# Designing a minibinder for a DUF4406 domain-containing protein from Eubacteriales

Target sequence: MNKLIYVCSPYRGDIETNAKNAREYCRRIVAEGNIPIAPHLLFPQFMDDNIDAERERAMEMNLEIMRHSDEVRVFGGQISIGMWQEMKAAKELGVPVVQEGNK

Starting binder: QSKPLSPAQAKALRDAQQSLLYALADSNKTEDEVKDEARKLLKIAKEVYKETGNETVKEWIDHLEKYLN

Backbone model:
């Protein structure tokens, strides 16, 4: 009930499909009565992932959001390197990691 | 030149990545246990990269080696 859920899911690659999937994951979190935070749906709106300094800053901002989250929830069948880096950070920060399930 | 991953190579990588994910998500796993899963993935990734030249697999190798060393 009103837990802040950090959405960990693919972004790079097929960005259009990955963003569409991430929005679906957010809708599921809303439907369960919780609050999704998906920085990879937000920061690319005004930050350029192709500029190294902006990518590094976005990653720092992601971790700060994660620190304040109740849970990191992992979506998608195949993990990316970015997702792995976020999951390592979550474990270090002591934020629970929950894999969104199969069935 | 790189080759596409075979279905078997893709499955082996996905399974190893998933095992690493489970270890990271398990609050009872130690850092050494997580590193054991990372080593298993690294071995598979190196074998696949040797056969395919796949750049995404190479990126995994680079990050895994940095994590383990």
């Amino acid at each position: 009930m009103n837990k802040l859920i950090y959405v960990c899911s693919p972004y790079r690659g097929d960005i259009e499909t990955n963003a569409k999937n991430a929005r679906e994951y957010c809708r599921r979190i809303v439907a369960e009565g919780n609050i999704p935070i998906a920085p990879h749906l937000l920061f690319p709106q005004f930050m350029d992932d192709n500029i190294d300094a902006e990518r590094e800053r976005a990653m720092e901002m992601n971790l700060e959001i994660m620190r304040h989250s109740d849970e990191v929830r992992v979506f998608g069948g195949q993990i990316s390197i970015g997702m792995w880096q976020e999951m390592k950070a979550a474990k270090e920060l002591g934020v629970p990691v929950v894999q969104e399930g199969n069935k | 030149q790189s080759k596409p991953l075979s279905p078997a190579q893709a499955k082996a990588l996905r399974d190893a990545q998933q095992s690493l994910l489970y270890a990271l998500a398990d609050s009872n796993k130690t850092e050494d246990e997580v590193k054991d899963e990372a080593r298993k993935l690294l071995k598979i990734a190196k074998e696949v990269y040797k056969e395919t030249g796949n750049e995404t697999v190479k990126e995994w190798i680079d990050h895994l080696e940095k994590y383990l060393n």

All structures and binding effects described here come from computation, not from experiment.

## Binder helices 1 and 3

In which direction do the binder edits Q18D, E59I, L64I and Y67R push predicted binding? Sharply downward. In the starting design, our first baseline, Gln18 on helix 1 hydrogen-bonds to the target's Gln99. On helix 3, Glu59 rests against target Ile81, Leu64 against Trp84, and Tyr67 against Trp84 and Lys88. The variant cannot be placed reliably on the target, so its contacts are unknown. Trading an aromatic ring for a positive charge beside Lys88 could be costly, but no edit can be singled out.

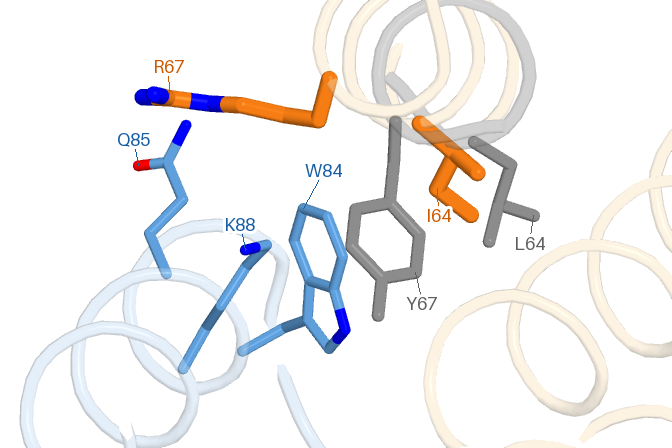
Y67R and L64I near target Trp84, Gln85 and Lys88, with old side chains in gray, new ones in orange and target residues in blue. Only one of the repeated predictions is pictured each time, with dashes for its possible hydrogen bonds; the text follows the consensus of the predictions, so the two can differ.

Up, down or flat: predicted binding after L21K and A25S on helix 1? Flat. The new lysine keeps the leucine's contacts with target Ile79, Met87 and Gln99, probably through its long hydrocarbon stem, and adds hydrogen bonds involving Gly76 and Gln99. Ser25 gives up the alanine's contact with target Val97 and hydrogen-bonds to Gln99. These bonds may only repay the cost of taking polar groups out of water. The baseline stays.

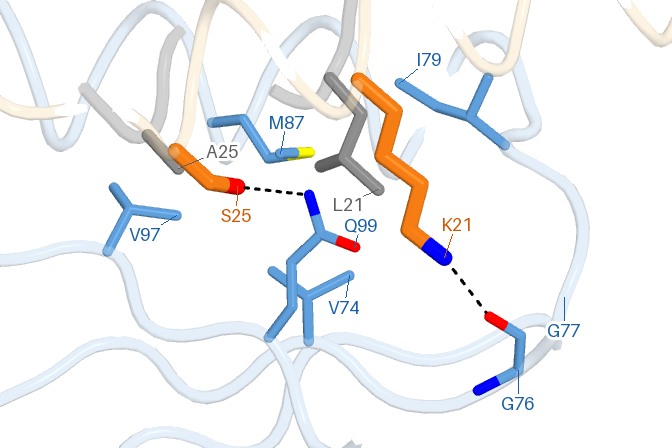
L21K and A25S with target Gly76, Ile79, Met87, Val97 and Gln99.

Rank A23G against the baseline: which is expected to bind more strongly? Neither; they look equivalent. This helix 1 position only grazes target Lys91 with either residue, so the lost methyl group seems to contribute little. The edit is not kept.

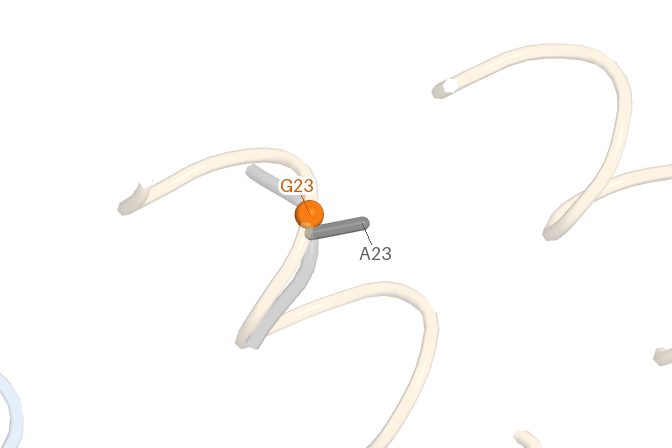
A23G, with no target residue close enough to be drawn.

Which way does W60L move computed binding? Far downward. Trp60 on helix 3 spreads its double ring across target Ile79, Ser80, Ile81 and Trp84. With leucine there, no dependable bound arrangement emerges. Leucine is also hydrophobic, which suggests that this site needs the breadth of the ring as well. Trp60 stays.

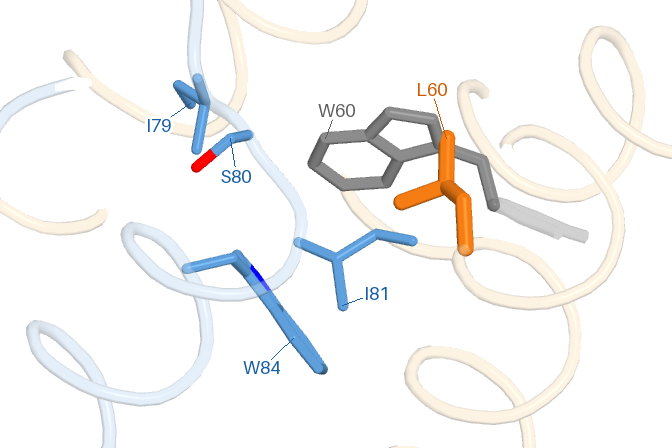
W60L with target Ile79, Ser80, Ile81 and Trp84.

## The target's helix and the strands beside it

Is predicted binding up, down or flat after Q17K and L24F, both on helix 1? Up, by a large margin. Leu24 meets target Met87 and Lys88; phenylalanine also reaches Trp84, Lys91 and Val97, with a backbone hydrogen bond to Lys91. Lys17 settles against target Gln78 and Ile79, which the glutamine only skims. Meanwhile the binder's His63 and Leu64 leave Trp84, and His63 picks up Gln85.

Both new side chains plausibly cover the target more fully, though their shares of the gain cannot be separated. This variant becomes the baseline.

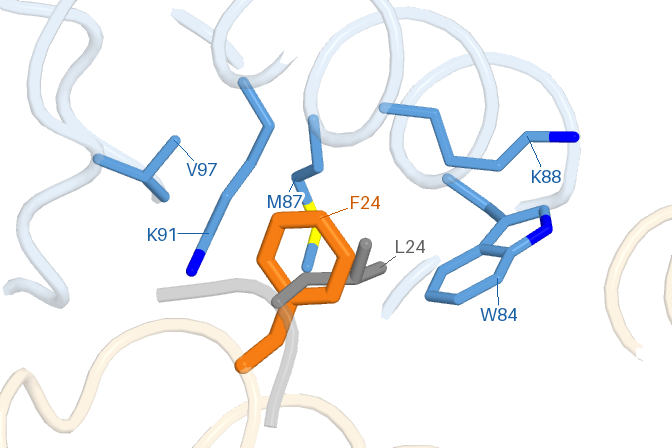
L24F with target Trp84, Met87, Lys88, Lys91 and Val97.

Which should bind more strongly, the baseline or a variant with R14Q, Q18E, Y22F and H63L? The baseline, by far. On helix 1, Gln14 still meets target Gln78, Phe22 still meets Gln99, and position 18 remains peripheral. On helix 3, Leu63 keeps target Ile81 but loses the histidine's contact with Gln85, while the binder's Phe24 slips off Val97. Such modest changes do not fully explain the drop, and the edits are discarded.

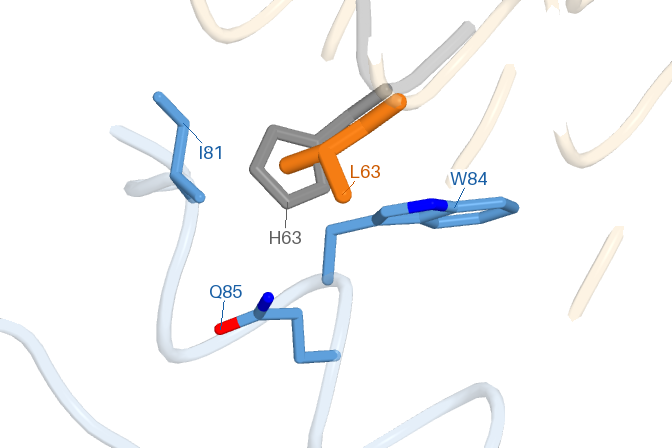
H63L with target Ile81, Trp84 and Gln85.

Where do A25F and E59K send predicted binding? Steeply down. Ala25 touches target Gln99 in this baseline, whereas phenylalanine reaches Val74, Met87, Val97, Val98 and Gln99. Yet the binder's Leu21 loses Val74 and Gln99, and Tyr22 loses Gln99 too, as though the ring crowds out its neighbours. Lys59 reverses a charge and almost lets go of target Ile81. Either edit could be responsible, and neither is kept. One residue's added contacts need not improve the whole interface.

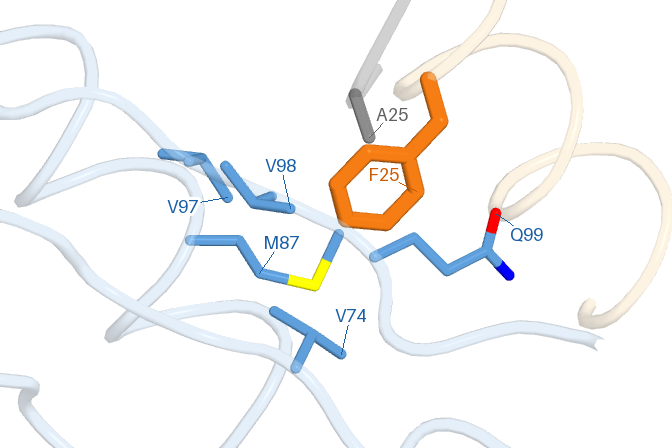
A25F with target Val74, Met87, Val97, Val98 and Gln99.

After R14E and E59V, is computed binding up, down or flat? Well down. Glu14 still lies against target Gln78 and Val59 against Ile81; the only contact lost is between the binder's Phe24 and target Val97. Contacts therefore explain little. The charge changes may matter, or valine's poor fit to a helical backbone. The baseline is unchanged.

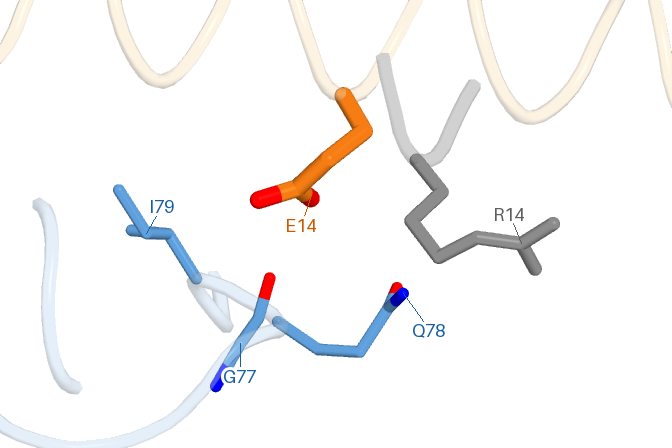
R14E with target Gly77, Gln78 and Ile79.

Set K17L, F24W, E59R and Y67H against the baseline: which is predicted to bind better? The baseline, by a wide margin. The edits replace the binder's Lys17 at target Gln78 and Ile79, Phe24 in its niche around Met87, Glu59 at Ile81, and Tyr67 at Trp84 and Lys88. No trustworthy complex results. Tryptophan may be too bulky for position 24, but with so much altered this remains a guess. None of the edits is retained.

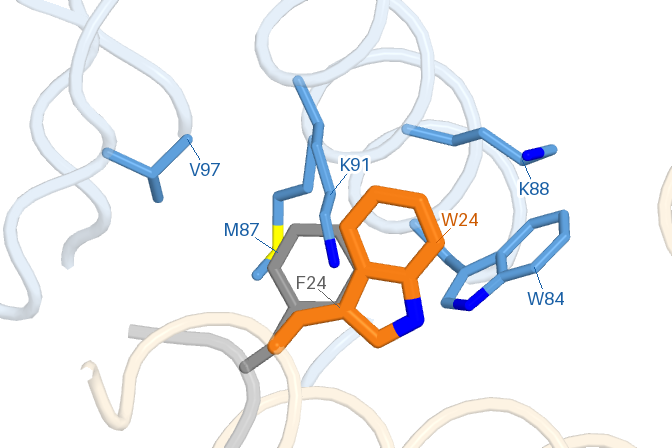
F24W with target Trp84, Met87, Lys88, Lys91 and Val97.

In which direction does Y22E push predicted binding? Downward. The ring of Tyr22 on helix 1 leans on target Gln99, which glutamate scarcely reaches. Losing that surface is a likely cost in this baseline, and the tyrosine stays.

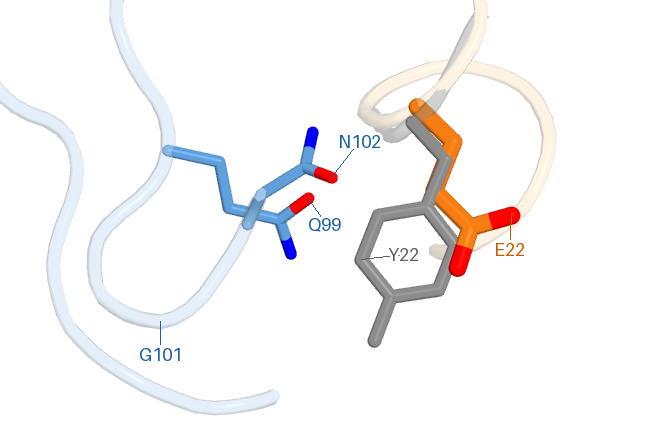
Y22E with target Gln99, Gly101 and Asn102.

## Around target Trp84 and the binder's periphery

Up, down or flat: modelled binding after A38D? Up. Ala38 on helix 2 has no lasting contact with the target, but aspartate hydrogen-bonds to Trp84, whose ring NH is a natural partner for a carboxylate. The binder's His63 and Leu64 also return to Trp84, although His63 leaves Gln85 and Phe24 leaves Val97. Since this is a lone edit, the gain belongs to Asp38, probably through that bond and the closer fit around the ring. It joins the baseline.

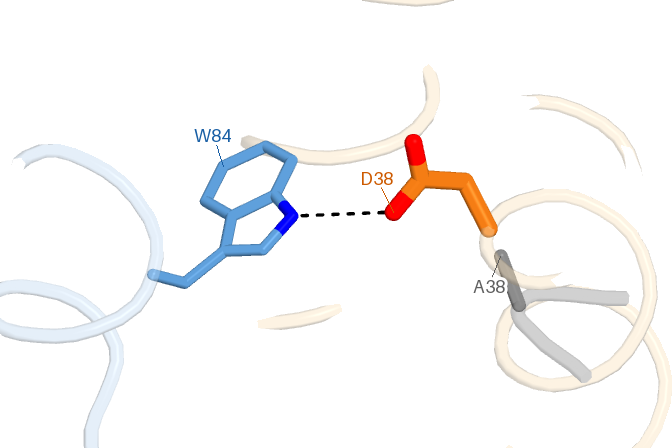
A38D with target Trp84.

Rank a variant with Q1N, K17L, F24L and E47K against the baseline: which is expected to be stronger? The baseline. Binder positions 1 and 47 stay clear of the interface. Leu17 cannot make the hydrogen bond that Lys17 now forms with target Gln78, and only brushes Ile79. Leu24 keeps Met87 and Lys88 but loses Trp84. A new salt bridge from the binder's Asp38 to target Lys88 apparently fails to make up for these losses, so the variant is set aside.

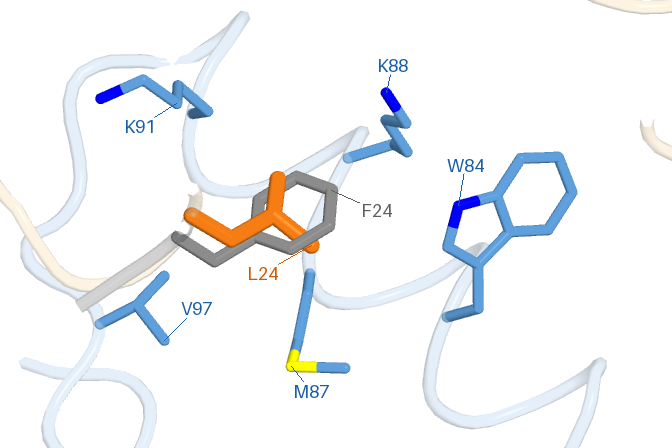
F24L with target Trp84, Met87, Lys88, Lys91 and Val97.

Which way do K17Q, Q18M, L20V and L64V move predicted binding? Down. Gln17 loses the lysine's hold on target Gln78 and retains little contact with Ile79, though Met18 now reaches Ile79. Leu20 on helix 1 spans target Ile79 and Trp84, while the shorter valine just grazes Trp84. Val64 still meets that ring, but the binder's Phe24 and His63 come off it. Thinner cover over Trp84 and the lost hydrogen bond are both plausible causes. The baseline stands.

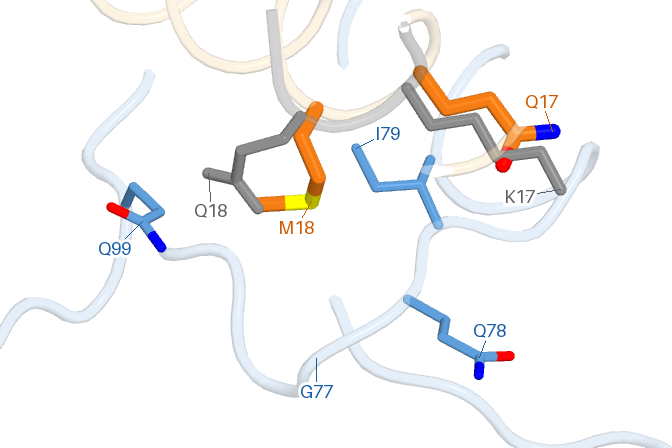
K17Q and Q18M with target Gly77, Gln78, Ile79 and Gln99.

Is computed binding up, down or flat after Q1G, L13I, Y22E and N28A? Up. Binder loop positions 1 and 28 make no steady contact before or after, and Ile13 on helix 1 gains only a faint touch of target Gln78. Glu22 again gives up most of the tyrosine's contact with target Gln99, but this time the binder's Gln18 hydrogen-bonds to Gln99.

That bond may help, although the contacts do not show which edit produces the gain. Y22E alone lowered predicted binding earlier, so it may depend on its context or simply be outweighed here. All four edits enter the baseline.

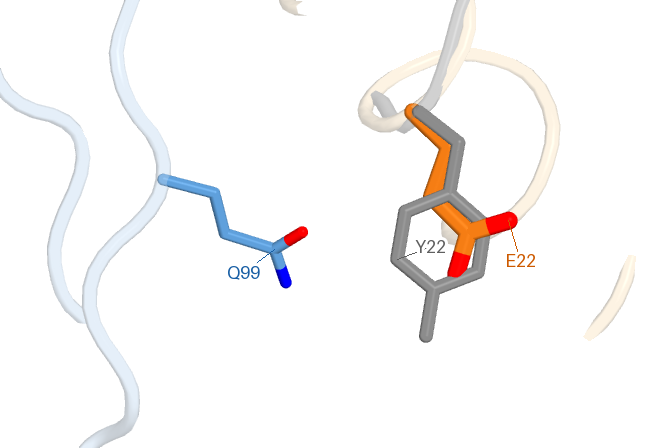
Y22E with target Gln99.

## The target loop from Gln78 to Ser80

Which is predicted to bind more strongly, the baseline or its W60Q variant? The baseline, by a long way. Glutamine keeps none of the tryptophan's steady contacts with target Ile79, Ser80, Ile81 and Trp84, and the binder shifts. Its Leu21 now meets Trp84, but Arg14 and Lys17 both lose Gln78. The ring thus appears to position helix 1 as well as cover its own patch. The edit is dropped.

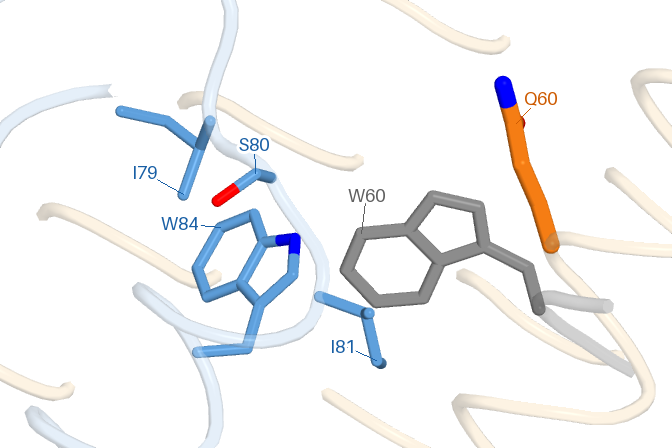
W60Q with target Ile79, Ser80, Ile81 and Trp84.

In which direction does E59D push expected binding? Nowhere; it stays about level. Aspartate keeps the negative charge but, being a carbon shorter, hardly reaches target Ile81, so that contact seems dispensable. Charge may matter more, though the nonacidic replacements here all came with other edits. Glu59 remains.

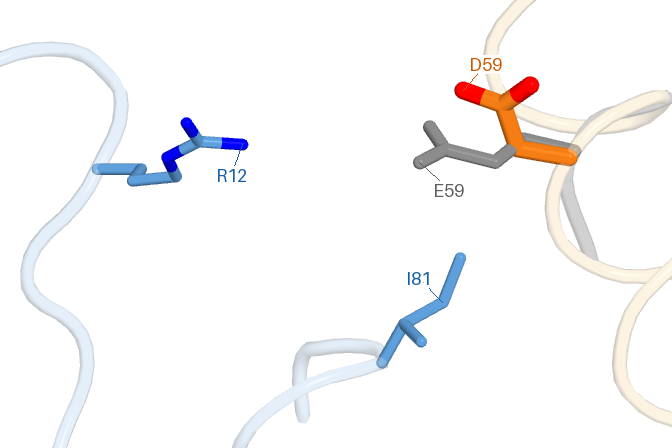
E59D with target Arg12 and Ile81.

Up, down or flat: predicted binding when W60L is made in the present baseline? Far down. Without the ring across target Ile79, Ser80, Ile81 and Trp84, the binder again finds no convincing placement. The edits adopted elsewhere evidently cannot stand in for Trp60, which stays.

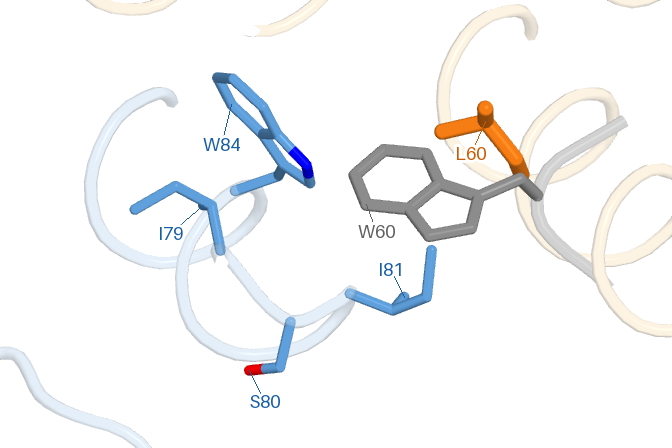
W60L in the later baseline, with target Ile79, Ser80, Ile81 and Trp84.

Rank K17Y with D26W against the baseline: which should bind more strongly? The baseline, by a great deal. Lys17 lies along target Gln78 and Ile79 and hydrogen-bonds to Gln78, while Asp26, in the loop after helix 1, sits at the fringe of target Lys91. The variant's position on the target is too uncertain to read. A rigid tyrosine may fit poorly where lysine can bend, or tryptophan may disturb the binder's loop. Neither edit is kept.

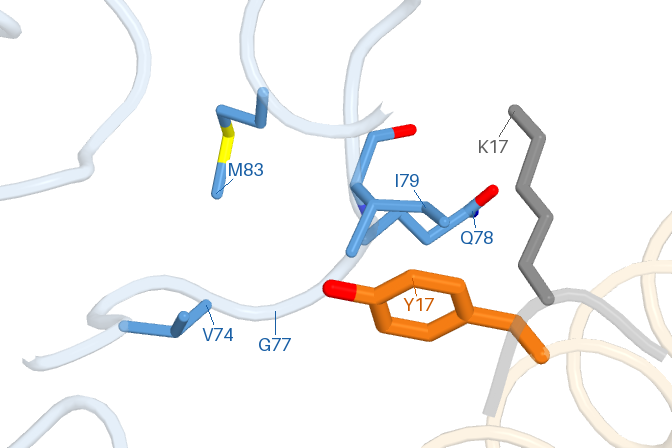
K17Y, with the variant laid onto the earlier design's pose, beside target Val74, Gly77, Gln78, Ile79 and Met83.

## What this target wants from a binder

The best design carries Q1G, L13I, Q17K, Y22E, L24F, N28A and A38D. It is predicted to bind far better than the start, with a confidently modelled interface.

Final binder: GSKPLSPAQAKAIRDAKQSLLEAFADSAKTEDEVKDEDRKLLKIAKEVYKETGNETVKEWIDHLEKYLN

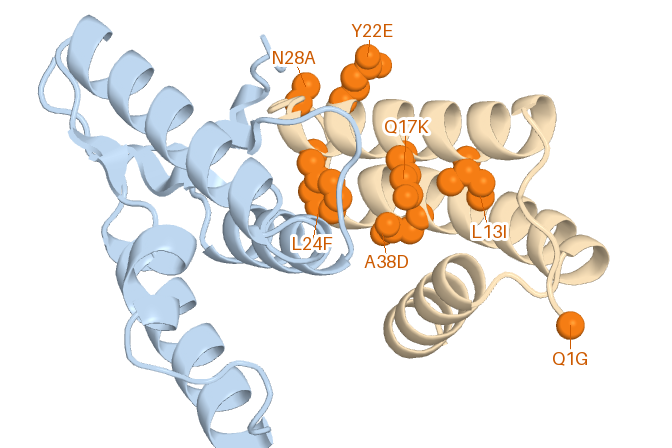
The whole final complex, with the target in pale blue, the binder in pale orange and side chains that differ from the start as orange spheres.

The predictions favor a binder that surrounds target Trp84 and covers the nearby Ile79, Ile81 and Met87. The clearest requirement is tryptophan at binder position 60, where neither leucine nor glutamine serves. They also favor phenylalanine at 24 and lysine at 17, a pair supported jointly: the ring sits among target Trp84, Met87, Lys88 and Lys91, and the lysine reaches Gln78. Aspartate at 38 has direct support, offering Trp84 a hydrogen-bond acceptor.

The binder's Leu20, His63, Leu64 and Tyr67 complete the enclosure of Trp84, Leu21 covers target Ile79 and Met87, and Arg14 and Gln18 meet Gln78 and Gln99 at the edges. None was changed alone, so their individual needs are less certain.

The predictions lean toward a small residue at binder position 25 and an acidic one at 59. They argue against replacing Trp60 and, more tentatively, against shortening the side chains around Trp84 or adding bulk that displaces neighbouring contacts.